The site on this bacterial nucleotidyltransferase family protein posed a mixed chemical problem. A binder had to satisfy the exposed backbone of a strand, cover nonpolar side chains beside it, and accommodate a rim of acids and arginines.

Target sequence: MNEYEKLLVLLTKNEIRFIVVGGFACVFNGHVRPTEDVDIIVDDHISNLKKLISVLSGYHDGYARELSVEDFPDEEGAVRLIEVFPIDIFTRINGKRYSDLTSHIRFHALDGHKIPFLDASMLVWFKEQSLRERDQMDVAALKHLLKN

Starting minibinder, 94 residues: SLNERRRRRVELMLRTVEEVFEDAELALEDEEIKRELREVMEETAKDIKKVLEKEEITEEDEREIREAVKEFIKLINKVMKEHGKGPVDHQKLK

Folding the sequences together gives this model.
Amino acid sequence: MNEYEKLLVLLTKNEIRFIVVGGFACVFNGHVRPTEDVDIIVDDHISNLKKLISVLSGYHDGYARELSVEDFPDEEGAVRLIEVFPIDIFTRINGKRYSDLTSHIRFHALDGHKIPFLDASMLVWFKEQSLRERDQMDVAALKHLLKN
Amino acid sequence: SLNERRRRRVELMLRTVEEVFEDAELALEDEEIKRELREVMEETAKDIKKVLEKEEITEEDEREIREAVKEFIKLINKVMKEHGKGPVDHQKLK
């Protein structure tokens, strides 16, 4: 297992409420391309955030020890945790929260665990709103997969 | 090694500065403001690149760069808010 997969398994084993988004969600939906960041949206209930911080505080160099629940306000944008790769943690993306996305969760089987990731249709909805060229390239690929 | 991990994190901080600026450049319309932000981005990036040129990256080097990047992100988000835009994706660095 690579370092990204080890992180996702760790979060899943500890029953963190999260959904993989971004580049790894594209890969899990069948759009394989290089990606170096782990992007997740998490449930912003205080108990889930506290457990997330606790689990990440034991991961690699433990930079998550500097996090607190107050670092996750009810706002757009990610908290970027820099370990051996960036971990971007969202509580809201374009107005959507974890609870808004549960019907769009798919599961990727990995090492006896089910890794939750966002389906292609909702990824397209998010990425179509982006001004980033790479997001529009992902949209084209994901739309092609959805037609098949 | 510790030095290799520090170097990797400093490299990721440089990438973060560039990505945060790129997002602001895409969203903002005022060319003078974008030019001014680019100058701050380039100065911040220059300082980070100097650290990357060292054979040994110290804990203090990494701490100073991390604080500089946090200040850059705060500036970007302040300017974005003043122009009625939302924050960039990397609104907090840890």

The binder laid its first helix across target I82, F85 and P86, while its C-terminal loop and short strand paired with target A78 to I82. Below, residues belong to the binder unless identified as the target's. All structures and binding changes were computed, and none was checked by experiment.

## Variant 1: T16D/L93F

T16D/L93F was expected to weaken binding greatly, and the starting sequence remained the working design. In the first helix, D16 replaced a hydrogen bond to target R80 with a salt bridge, but E19 lost its own bridge to that arginine. The strand's F93 covered target R80 and I82 as leucine had, while L12 lost target F85. Competition for the arginine or crowding by the ring may have been responsible.

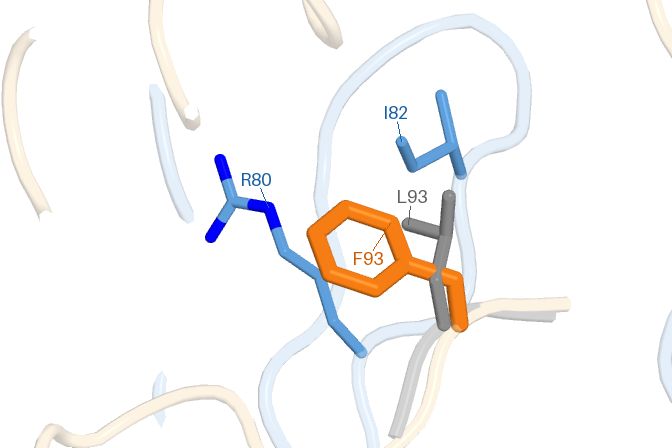
L93F beside target R80 and I82, with the old side chain gray, the new one orange and target residues blue. Each close-up shows one of several predicted models, with close polar atoms joined by dashes; a bond that most other predictions lack is treated as absent in the text.

## Variant 2: E19I

If tested, E19I should come out behind the working design. Glutamate at this first-helix position had formed a salt bridge with target R80, despite lying near the like charge of target D37. Isoleucine made no lasting contact, suggesting that the polar partnership was worth more than relief from repulsion.

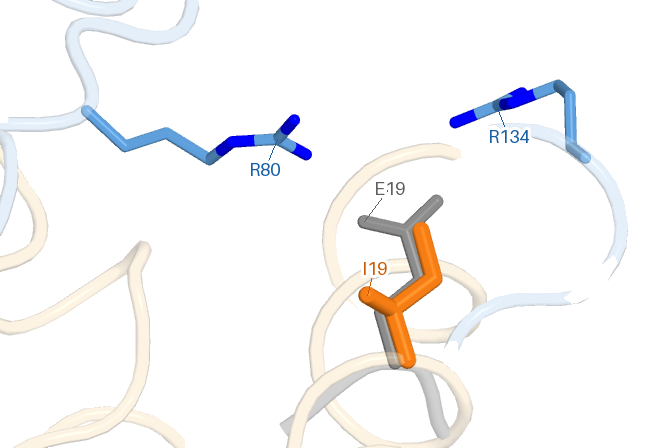
E19I with target R80 and R134.

## Variant 3: R8Q/L12N/E62D

R8Q/L12N/E62D was predicted to bind about as strongly as the working design and was not kept. Q8 settled against target V84, and N12 traded contact with target F85 for a hydrogen bond to the backbone of that valine, perhaps an even exchange. Position 62, in the third helix, only grazed target Y63 with either acid.

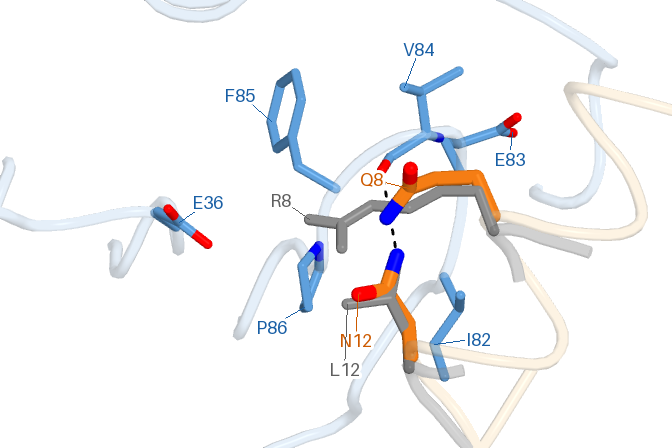
L12N and R8Q near target E36 and I82 through P86.

## Variant 4: D89E/Q91T

The D89E/Q91T variant was a keeper, with better predicted binding, and became the working design. In the loop, E89 retained the salt bridge to target R132 and contacts with target A78 and F90, though it approached the acidic target D39 and D88. T91 exchanged a hydrogen bond to the backbone of target E76 for an additional one to target A78. That may have reinforced the strand pairing, but neither mutation was tried alone.

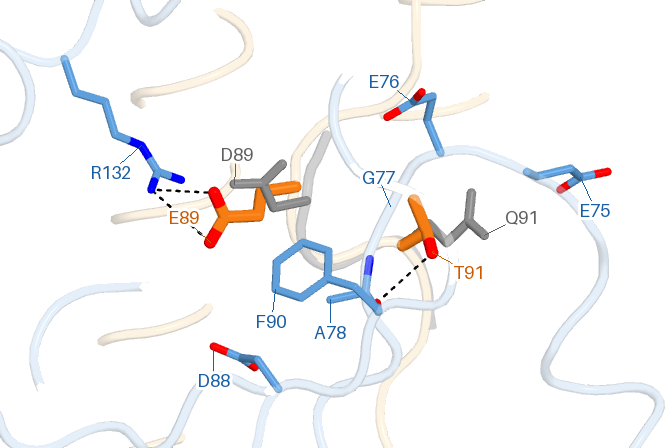
D89E and Q91T among target E75 through A78, D88, F90 and R132.

## Variant 5: E19D/D23A

E19D/D23A was expected to weaken binding and was discarded. The shorter D19 no longer reached target R80, and A23 could not keep the salt bridge to target R132. Uncoupling the first helix from these arginines was a plausible cause, although the share of each loss was unknown.

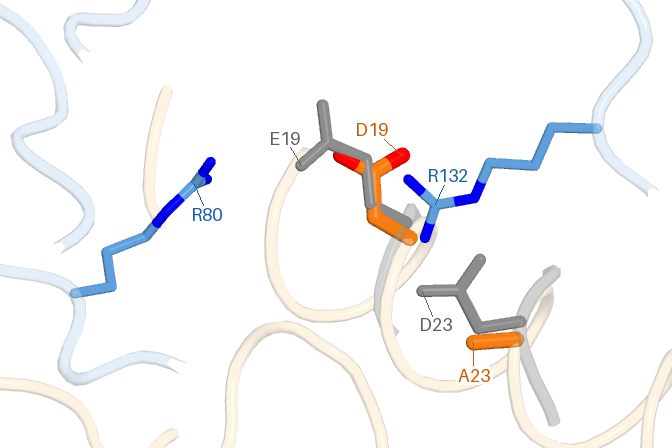
E19D and D23A with target R80 and R132.

## Variant 6: L12Y/K92M

In a test, L12Y/K92M should finish level with the working design, which was retained. Y12 covered target I82, F85 and P86 just as leucine had. M92 lost a hydrogen bond to the backbone of target D71 but preserved the strand pairing and contact with target V79, so lysine's charge appeared dispensable.

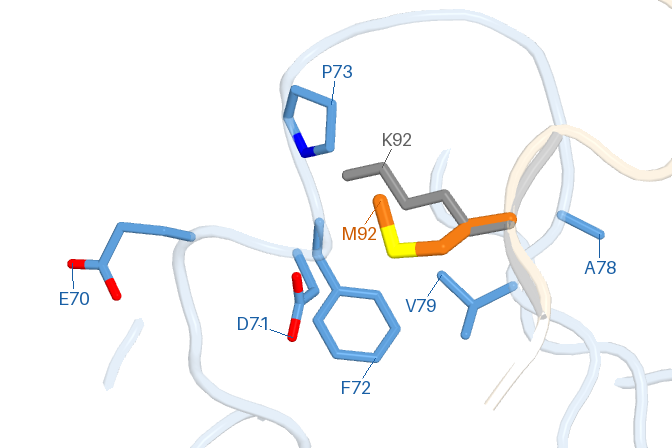
K92M beside target E70 through P73, A78 and V79.

## Variant 7: M13L/K70R/K94V

M13L/K70R/K94V gave a binder predicted to bind more strongly, and all three mutations were carried forward. R70 formed a salt bridge from the third helix to target E66, which lysine had only brushed. At the strand's end, V94 gave up a bridge to target D71 but added target L81 to its contact with target L67. L13, like methionine, scarcely met target I82. The new ion pair and valine's nonpolar, strand-favoring shape were both credible explanations.

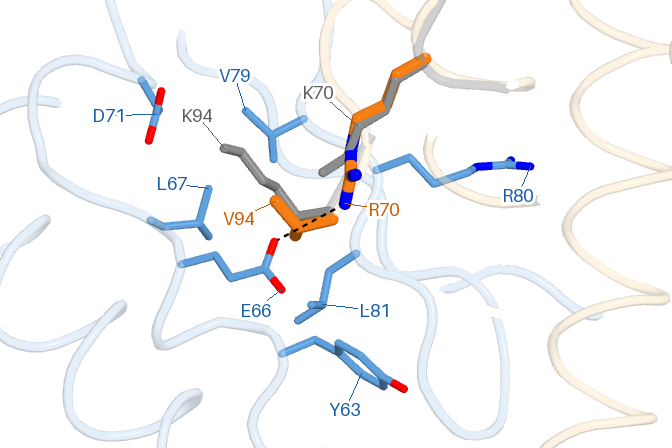
K94V and K70R near target Y63, E66, L67, D71 and V79 through L81.

## Variant 8: H90R/K92P

The H90R/K92P variant was dropped for poorer predicted binding. R90 left histidine's partners, target R80 and D88, for a salt bridge with target E75. P92 lost the bridge to target D71 and the backbone hydrogen bond to target A78. Proline has no amide hydrogen to donate, so damaged strand pairing was a likely contributor, though arginine may also have cost something.

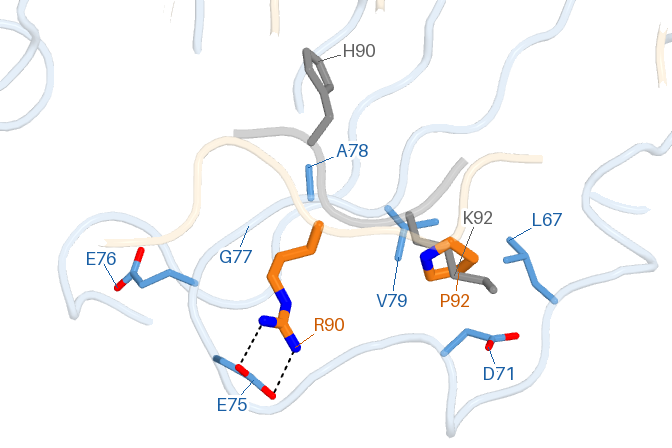
K92P and H90R with target L67, D71 and E75 through V79.

## Variant 9: H90V

H90V was expected to improve binding and joined the working design. Valine surrendered the hydrogen bonds to target R80 and D88 yet still rested against the arginine, so the contacts alone did not explain the gain. Its branched side chain may have favored the extended backbone leading into the strand, at less cost in displaced water.

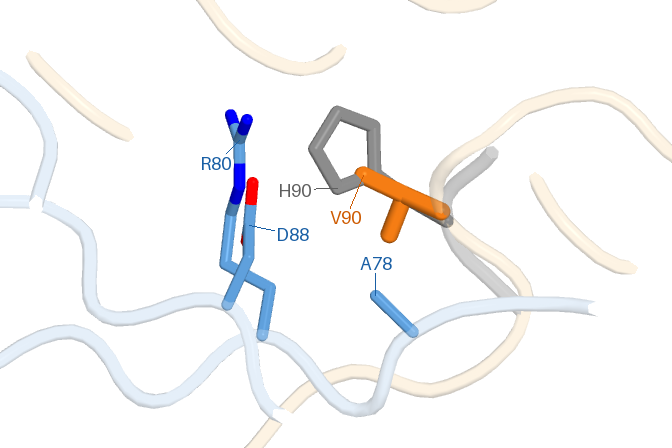
H90V beside target A78, R80 and D88.

## Variant 10: A24M/E89Y

If tested, A24M/E89Y should match the working design, so it was not adopted. Position 24 stayed clear of the target. Y89 replaced the salt bridge to target R132 with close packing and hydrogen-bonded to target D39. Removing a negative charge from beside the target's acids may have offset the lost bridge.

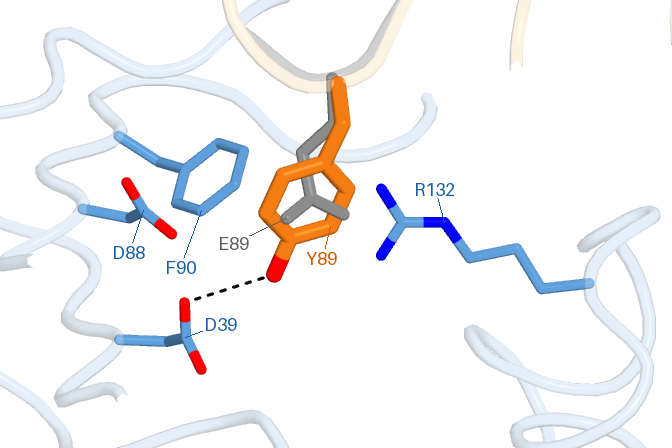
E89Y among target D39, D88, F90 and R132.

## Variant 11: R5N/L12I/A27Y

R5N/L12I/A27Y was predicted to bind about as well as the working design and was set aside. N5 lost the salt bridge to target D61, while I12 kept leucine's nonpolar partners. Further along the helix, Y27 reached target L131 and hydrogen-bonded to its backbone. These changes may have cancelled, or each mattered little.

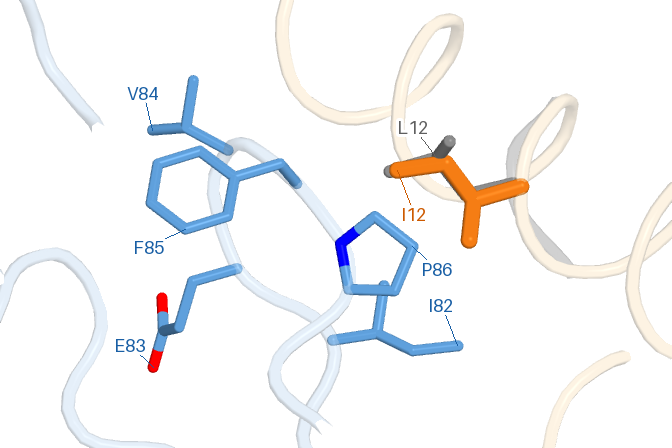
L12I against target I82 through P86.

## Variant 12: E89V

The E89V variant brought no predicted gain or loss, and glutamate stayed. Valine kept the backbone hydrogen bond to target A78 and contact with target F90, shedding both the bridge to target R132 and the nearby repulsion. E19 picked up that arginine. As with tyrosine, charge at position 89 seemed optional.

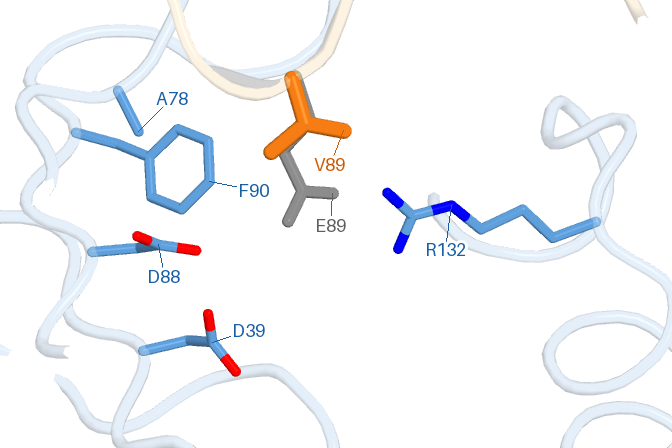
E89V with target D39, A78, D88, F90 and R132.

## Variant 13: R15N/R70H/P87L

R15N/R70H/P87L was expected to weaken binding and was rejected. Position 15 lost its salt bridge to target E36, position 70 its bridge to target E66, and loop position 87 its contact with target E76. R9 also let go of target D61 and Y63. This variant alone could not show which loss mattered.

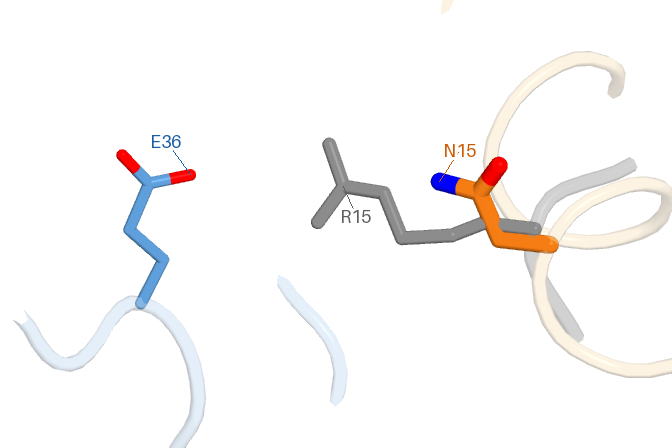
R15N near target E36.

## Variant 14: R15G

On testing, R15G should come out even with the working design, which kept arginine. Glycine removed the bridge to target E36 with no other contact changing. That bridge therefore seemed to contribute little, pointing toward R70H or P87L as the source of the previous decline.

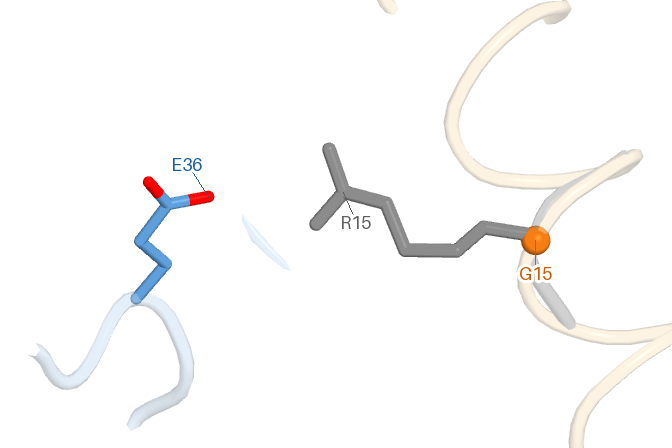
R15G near target E36.

## Variant 15: R15L/E62D

R15L/E62D was modelled as binding about equally well and was not kept. L15 likewise abandoned target E36, and the shorter D62 lost a hydrogen bond to target Y63. R9 shifted from target D61 and Y63 to the backbone of target I82, suggesting that this polar rim could rearrange cheaply.

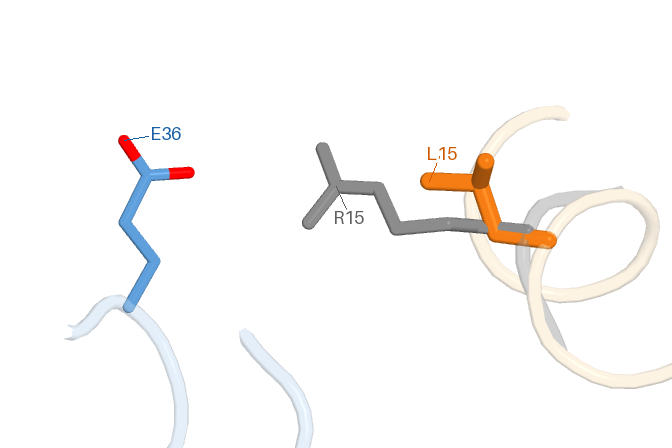
R15L near target E36.

## Variant 16: L12I

The L12I variant was neutral in predicted binding, and leucine stayed. Tried alone, isoleucine covered the same target I82, F85 and P86, although R8 lost a hydrogen bond to the backbone of target V84. The patch apparently did not demand one exact shape.

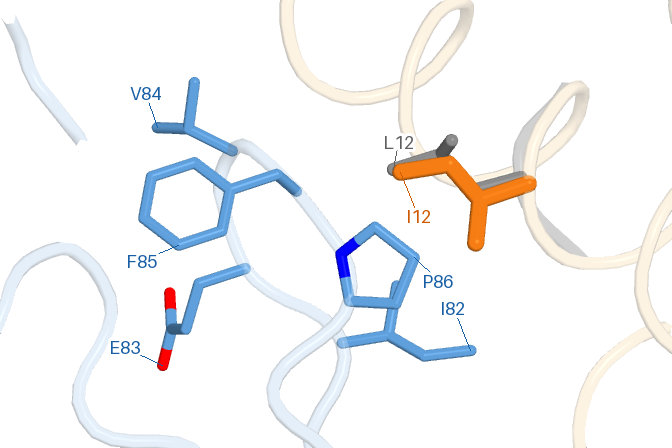
L12I beside target I82 through P86.

## Variant 17: E19Q/E62M/R66V

E19Q/E62M/R66V was expected to leave binding about as it was, and was not adopted. In the third helix, M62 and V66 lost touch with target Y63, and V66 also with the backbone of target I82. Q19 retained target R80 through a hydrogen bond. Since isoleucine and aspartate had both lost that partner, polar reach may have mattered more than charge.

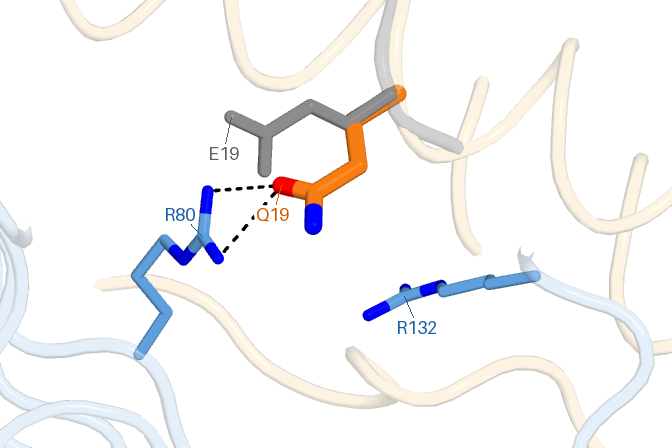
E19Q with target R80 and R132.

## Variant 18: V90I

If tested, V90I should tie with the working design, so valine remained. Isoleucine leaned on target R80 in the same way, consistent with either branched nonpolar residue suiting this position.

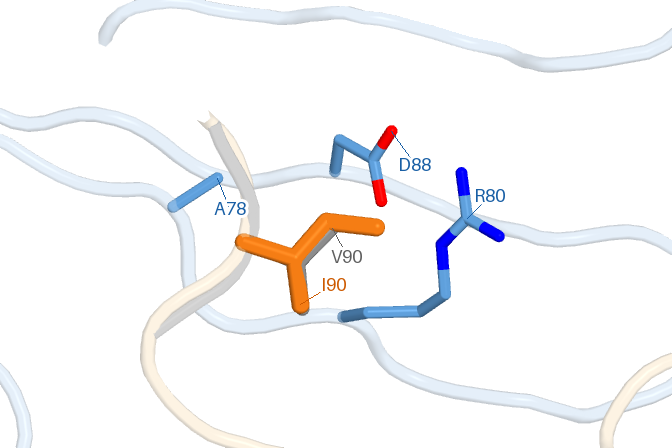
V90I beside target A78, R80 and D88.

## The final design

The best design came from variant 9 and carried M13L/K70R/D89E/H90V/Q91T/K94V. It was predicted to bind far better than the start, with a confidently modelled interface.

Final sequence: SLNERRRRRVELLLRTVEEVFEDAELALEDEEIKRELREVMEETAKDIKKVLEKEEITEEDEREIREAVREFIKLINKVMKEHGKGPVEVTKLV

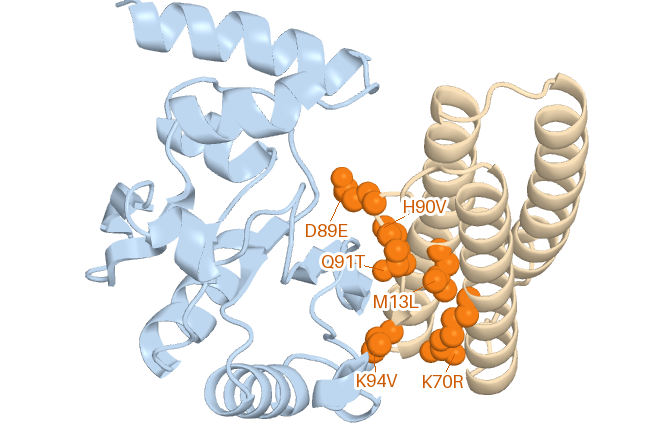
The final complex, with the target pale blue, the binder pale orange and side chains that differ from the start as orange spheres.

The predictions favored a binder whose residues 89 to 94 paired backbone to backbone with target A78, R80 and I82. Valine or isoleucine suited position 90, the clearest individual gain. T91, V94 against target L67 and L81, and R70 opposite target E66 were favored too, but only within combinations.

On the first helix, the predictions favored a long polar side chain at position 19, glutamate or glutamine, reaching target R80. Position 12 covered target I82 and P86 with varied side chains, position 89 accepted acidic, aromatic or aliphatic residues, and the charge at position 15 was expendable.

The clearest thing to avoid was stripping position 19 of its hold on target R80. Proline at 92, aspartate at 16 with phenylalanine at 93, and replacing D23, R70 or P87 also accompanied weaker predicted binding, though each was seen only alongside other mutations.